Designing a nanobody against a rhodanese domain

A protein surface that mixes hydrocarbon with polar and charged groups poses a problem of balance. Covering a nonpolar side chain releases water favorably, but covering a polar group costs energy unless the binder replaces the hydrogen bonds that water supplied. The site considered here, on a rhodanese domain-containing protein from Entomoplasmataceae, presents such a mixture, mostly on loops and partly on helices and a strand.

The target sequence is: MNNYEISKNEFYKLVDEGYIVIDVRSIGEDEMTGLSYKDSHNIPYPGVIKNAERLFPNKNEKMIIVCNYGSRSGLTAKTYRQMGYSNVFVLHGGLYGLK

The binder is a nanobody (VHH), with this starting sequence: EVQLVESGGGVVQPGGSLRLSCAASGFRFVLYPMHWVRQAPGKGPEWVSSISLVGDKILYADSVKGRFTISRDNSKNTLYLQMNSLRPEDTALYYCARTKKSGFIVYNSLEYFDYSSQGTLVTVSS

Residues are numbered sequentially along each chain, without an antibody numbering scheme. All structures are computed, and the effects on binding are estimates drawn from them that have not been tested by experiment. Each trial mutates the parent sequence, meaning the best design so far, and is compared with it. At the outset, the nanobody has no reliable modeled position on the target.

Trial 1. For this binder, L31S/G103L is predicted to hinder binding. The pair removes a leucine from the first binding loop, CDR1, and adds one to the third, CDR3. Neither version can be placed reliably on the target, so contacts cannot explain the result. The starting design remains the parent sequence.

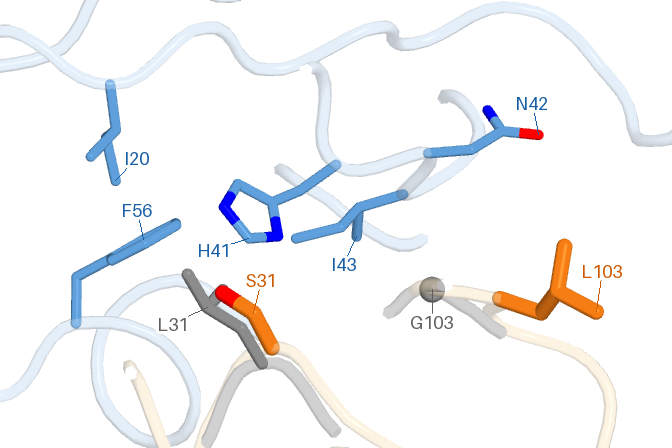
The L31S/G103L mutations, with old side chains in gray, new ones in orange, and target residues I20, H41, N42, I43 and F56 in blue. Only one of the repeated predictions is pictured each time, with dashes for its possible hydrogen bonds; only those that persist from model to model count as bonds in the text.

Trial 2. R28S/Y32F, within the nanobody's CDR1, is predicted to disfavor binding to the target. The loop gives up a positive charge and an aromatic hydroxyl. With the binder's placement still uncertain, neither loss can be tied to a contact, and both mutations are dropped.

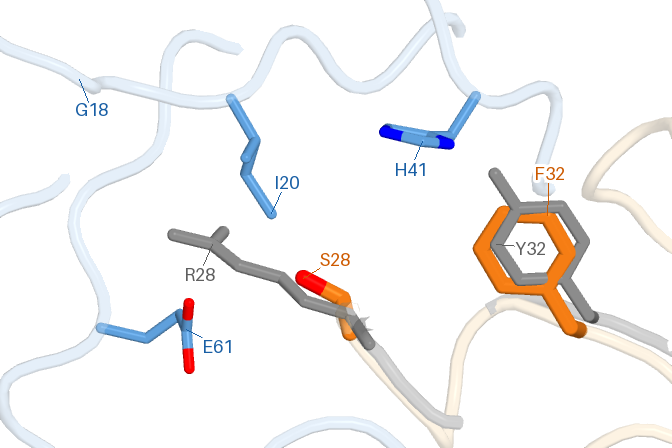
R28S/Y32F, shown with target residues G18, I20, H41 and E61.

Trial 3. F104S greatly improves predicted binding. A credible complex now emerges, in which binder S104 hydrogen-bonds to the backbone of target N42 through both its own backbone and its side chain. Backbone pairing requires close approach, so a plausible inference is that the bulky phenyl ring keeps CDR3 away from this target loop, whereas serine fits. F104S enters the parent sequence.

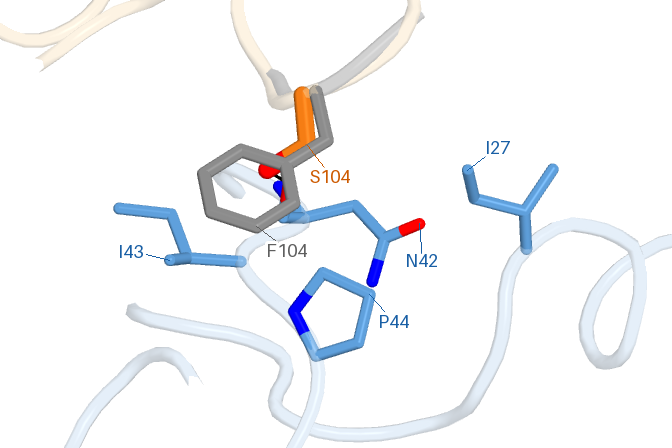
F104S, shown with target residues I27, N42, I43 and P44.

Trial 4. For this binder, K57T/I105G is expected to help binding. Binder position 57 makes no lasting contact as either lysine or threonine. Binder I105 rests against target I27, which the glycine only grazes, and binder S104 loses its side-chain hydrogen bond to target N42. These losses do not explain the gain, and neither mutation can be credited alone. Both are carried forward.

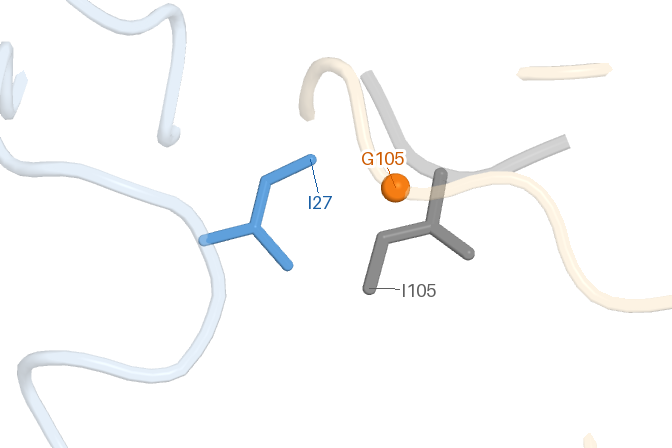
I105G, shown with target residue I27.

Trial 5. V54K, within the binder's CDR2, is predicted to strongly disfavor binding to the target. In the parent sequence, the valine nestles against target N51, R54 and L55, all in a helical stretch. With lysine, the complex is no longer well defined. A long, charged side chain probably suits this spot poorly compared with a compact, nonpolar one. The valine stays.

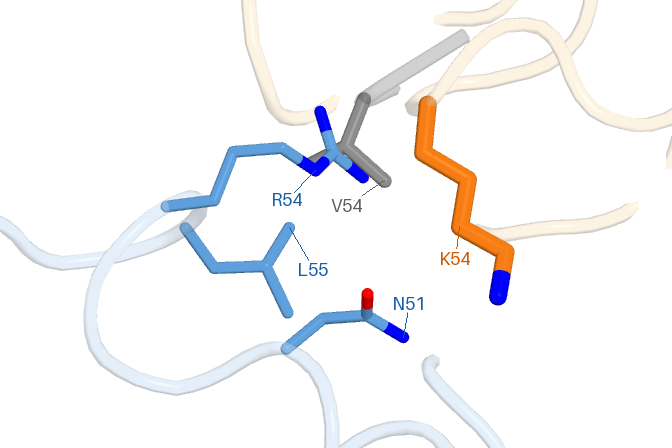
V54K, shown with target residues N51, R54 and L55.

Trial 6. V54D/S104D greatly weakens predicted binding. The parent sequence has V54 against the target helix and S104 paired with the backbone of target N42, but the mutant has no dependable placement. Aspartate might seem a natural partner for target R54, yet burying a carboxylate is costly without good pairing geometry. Either mutation could be responsible, and neither is kept.

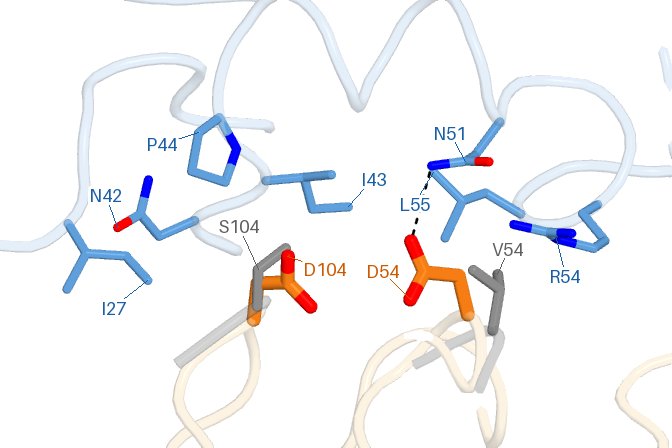
V54D/S104D, shown with target residues I27, N42, I43, P44, N51, R54 and L55.

Trial 7. For this binder, L31D is predicted to hinder binding severely. Binder L31 lies against the rings of target H41 and F56, and with aspartate the binding arrangement becomes uncertain. The likely cause is that a hydrocarbon surface suited to covering those rings gives way to a charge that prefers water. The leucine is retained.

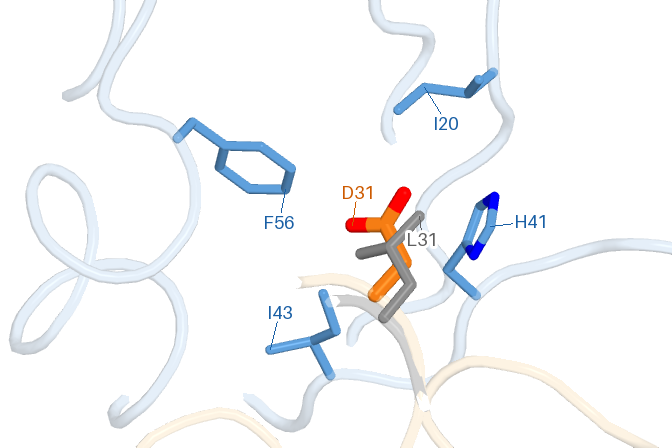
L31D, shown with target residues I20, H41, I43 and F56.

Trial 8. V54A, within the binding region, is expected to disfavor binding to the target. Alanine still touches target N51 and L55 but no longer reaches target R54. Elsewhere, binder V30 shifts from target L55 to F56, and binder K101 loses its salt bridge to target D30. New contacts from binder R28 to the backbone of target G18, and from binder L31 to target I20, apparently do not compensate. Alanine seems too small, and the mutation is dropped.

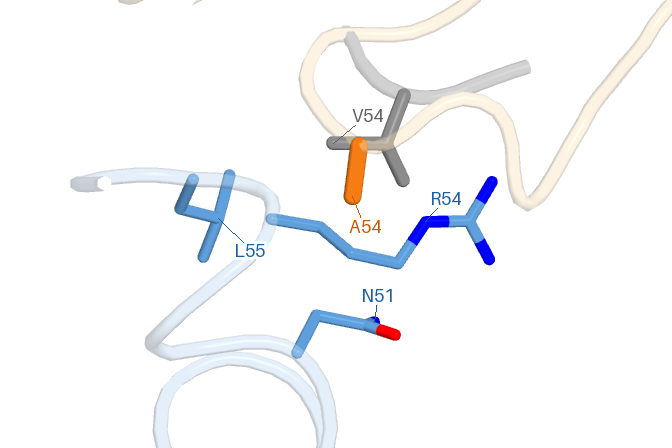
V54A, shown with target residues N51, R54 and L55.

Trial 9. V54N sharply weakens predicted binding. Valine's packing against the target helix gives way to a complex with no clear arrangement. Asparagine is uncharged and not far from valine in size, which points to polarity as the problem. That reading fits the other variants at binder position 54, among which only nonpolar alanine preserves a defined complex. The parent sequence is unchanged.

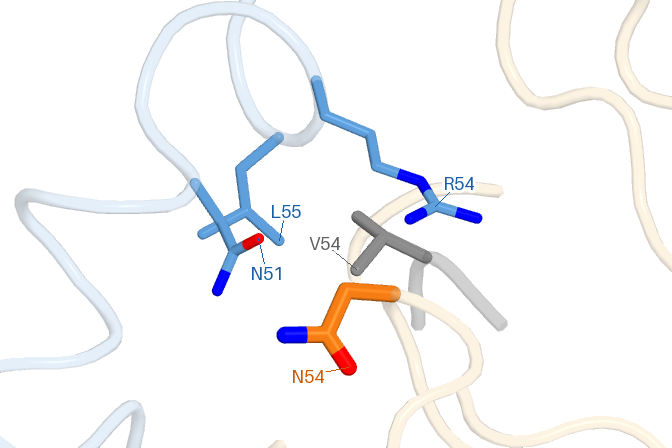
V54N, shown with target residues N51, R54 and L55.

Trial 10. For this binder, S102N is predicted to hinder binding greatly. Binder S102 sits against target H41 and hydrogen-bonds to it, whereas asparagine merely brushes target D30. Binder Y32 now meets target H41, and binder K101 switches its salt bridge from target D30 to D39. An amide can form hydrogen bonds too, but it probably cannot reproduce the geometry of the short hydroxyl side chain. The serine stays.

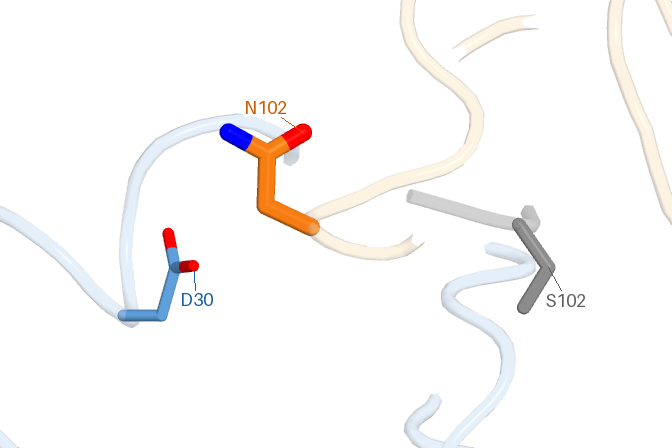
S102N, shown with target residue D30 and with the old binder superimposed on the new pose.

Trial 11. L53D, within the binder's CDR2, is expected to strongly disfavor binding to the target. Leucine packs against target I43 and L55, which aspartate scarcely reaches. These aliphatic side chains offer nothing to stabilize a charge, which likely accounts for the loss despite a new backbone hydrogen bond between binder S102 and target N42. The mutation is discarded.

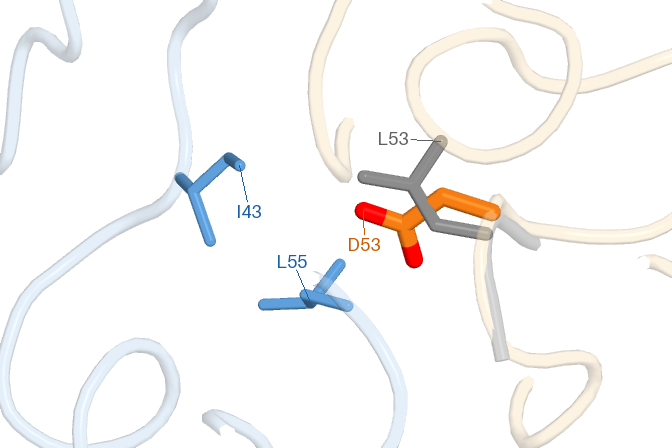
L53D, shown with target residues I43 and L55.

Trial 12. R28Y improves predicted binding. Binder R28 leans on target I20 and forms a salt bridge with target E61, while tyrosine hydrogen-bonds to that glutamate and lies against it. Exposed salt bridges often contribute little because water already stabilizes both charges, and a more rigid ring tipped with a hydroxyl may engage the glutamate at lower cost. R28Y joins the parent sequence.

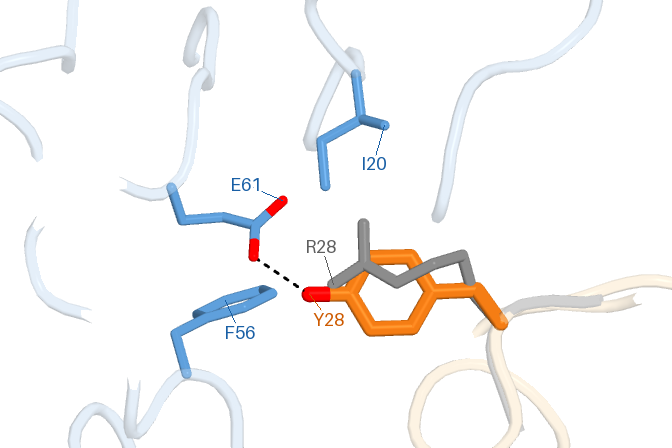
R28Y, shown with target residues I20, F56 and E61.

Trial 13. For this binder, S104G is expected to hinder binding. Both residues make the backbone hydrogen bond with target N42, so the contacts do not explain the difference. One possibility is that another glycine, between binder G103 and G105, makes the loop more flexible and costlier to order. The serine is retained.

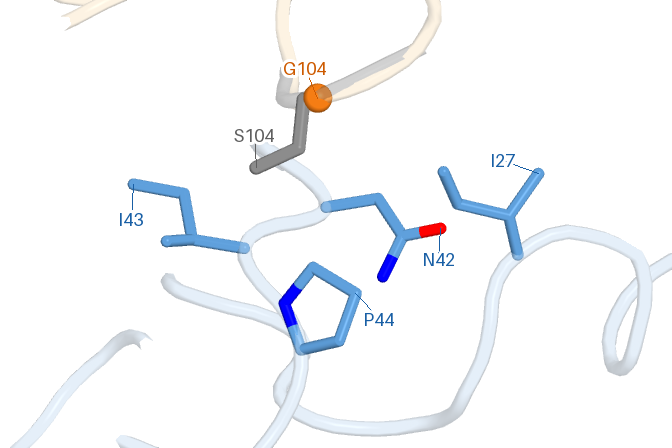
S104G, shown with target residues I27, N42, I43 and P44.

Trial 14. V30F, within the binder's CDR1, is predicted to strongly disfavor binding to the target. Valine contacts target L55, whereas phenylalanine settles against target F56. Binder Y28 leaves target E61 for I20, and the backbone of binder V54 loses its hydrogen bond to target R54. The large ring appears to find its own contact at the expense of others, and it is not kept.

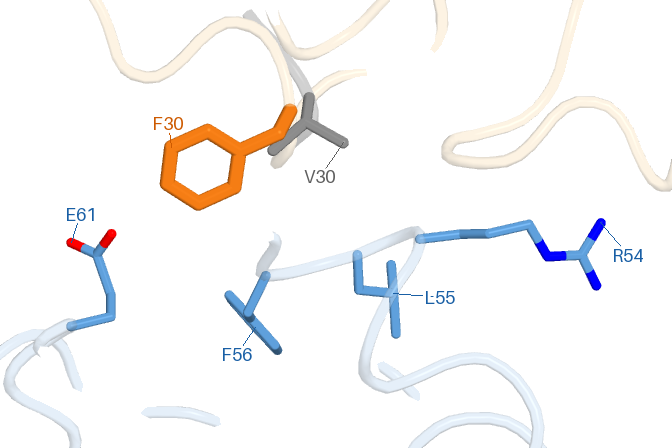
V30F, shown with target residues R54, L55, F56 and E61.

Trial 15. V30L/G103N weakens predicted binding. Leucine preserves the contact with target L55, and asparagine packs against target N42, which glycine only skims. Binder S102 gains a backbone hydrogen bond with target N42 and binder S104 meets target I43, but binder V54 parts from target N51. The added bulk may disturb the fit at the helix, although the effects of the two mutations cannot be separated. Both are dropped.

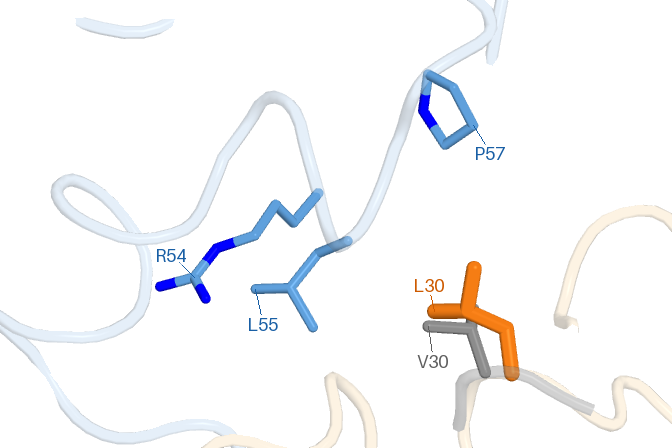
V30L, shown with target residues R54, L55 and P57.

Trial 16. For this binder, S102G is predicted to hinder binding severely. Serine's hydrogen bond and packing with target H41 are replaced by backbone pairing with target N42. Binder Y32 again moves onto target H41, and binder K101 loses its salt bridge to target D30. Since both a larger and a smaller residue fare badly, the serine hydroxyl probably matters specifically. The parent sequence keeps it.

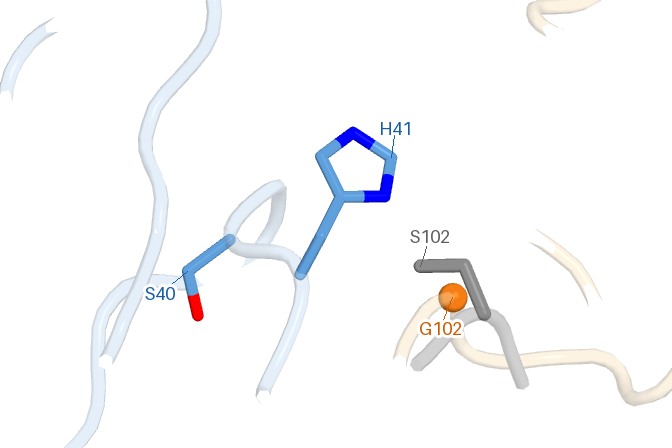
S102G, shown with target residues S40 and H41.

Trial 17. G105R, within the binder's CDR3, is predicted to favor binding to the target. Glycine hardly reaches target I27, while arginine packs against it. Its long hydrocarbon stem can plausibly cover the isoleucine while leaving the charged tip in water. Target E31 is nearby, but no salt bridge to it is established in the model. G105R is carried forward.

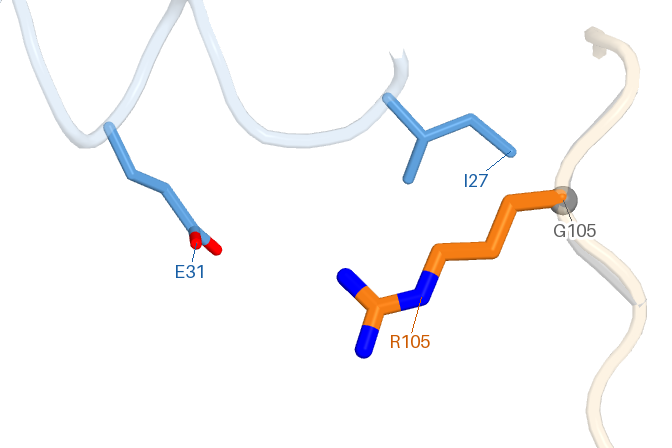
G105R, shown with target residues I27 and E31.

The best design overall differs from the start by R28Y/K57T/F104S/I105R, with position 105 passing through glycine on the way. Its predicted binding is far better than that of the starting design, and its interface is modeled with confidence.

The final sequence is: EVQLVESGGGVVQPGGSLRLSCAASGFYFVLYPMHWVRQAPGKGPEWVSSISLVGDTILYADSVKGRFTISRDNSKNTLYLQMNSLRPEDTALYYCARTKKSGSRVYNSLEYFDYSSQGTLVTVSS

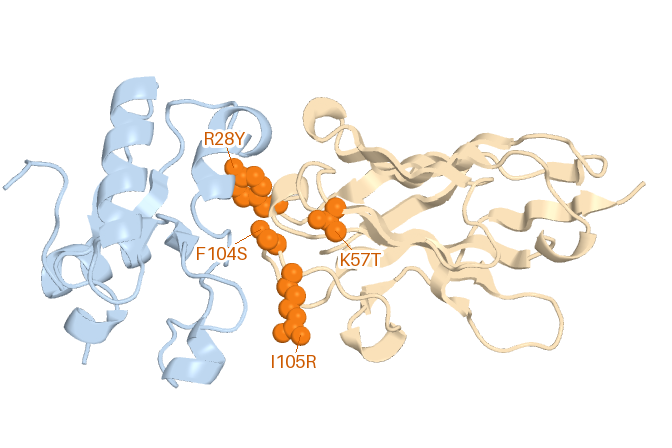
The whole final complex, with the target in pale blue, the binder in pale orange, and side chains that differ from the start as orange spheres.

Against this target, the predictions favor a group of moderately sized aliphatic side chains in CDR1 and CDR2. Binder V30 covers target L55, binder L31 covers target H41 and F56, binder L53 covers target I43 and L55, and binder V54 fits against target N51, R54 and L55. Size appears to matter along with hydrophobicity, since both alanine at binder position 54 and phenylalanine at position 30 lower predicted binding.

In CDR3, the predictions favor serine at binder position 102, to hydrogen-bond with target H41, and at position 104, where the backbone pairs with target N42. Side chains that combine a nonpolar body with a polar tip complete the interface: tyrosine at binder position 28 against target E61, and arginine at position 105 against target I27.

The predictions argue against aspartate at binder positions 31 and 53, charged or polar residues at 54, asparagine or glycine at 102, and phenylalanine or glycine at 104. They favor preserving the fit of the aliphatic group and the serines over adding a new contact that displaces them.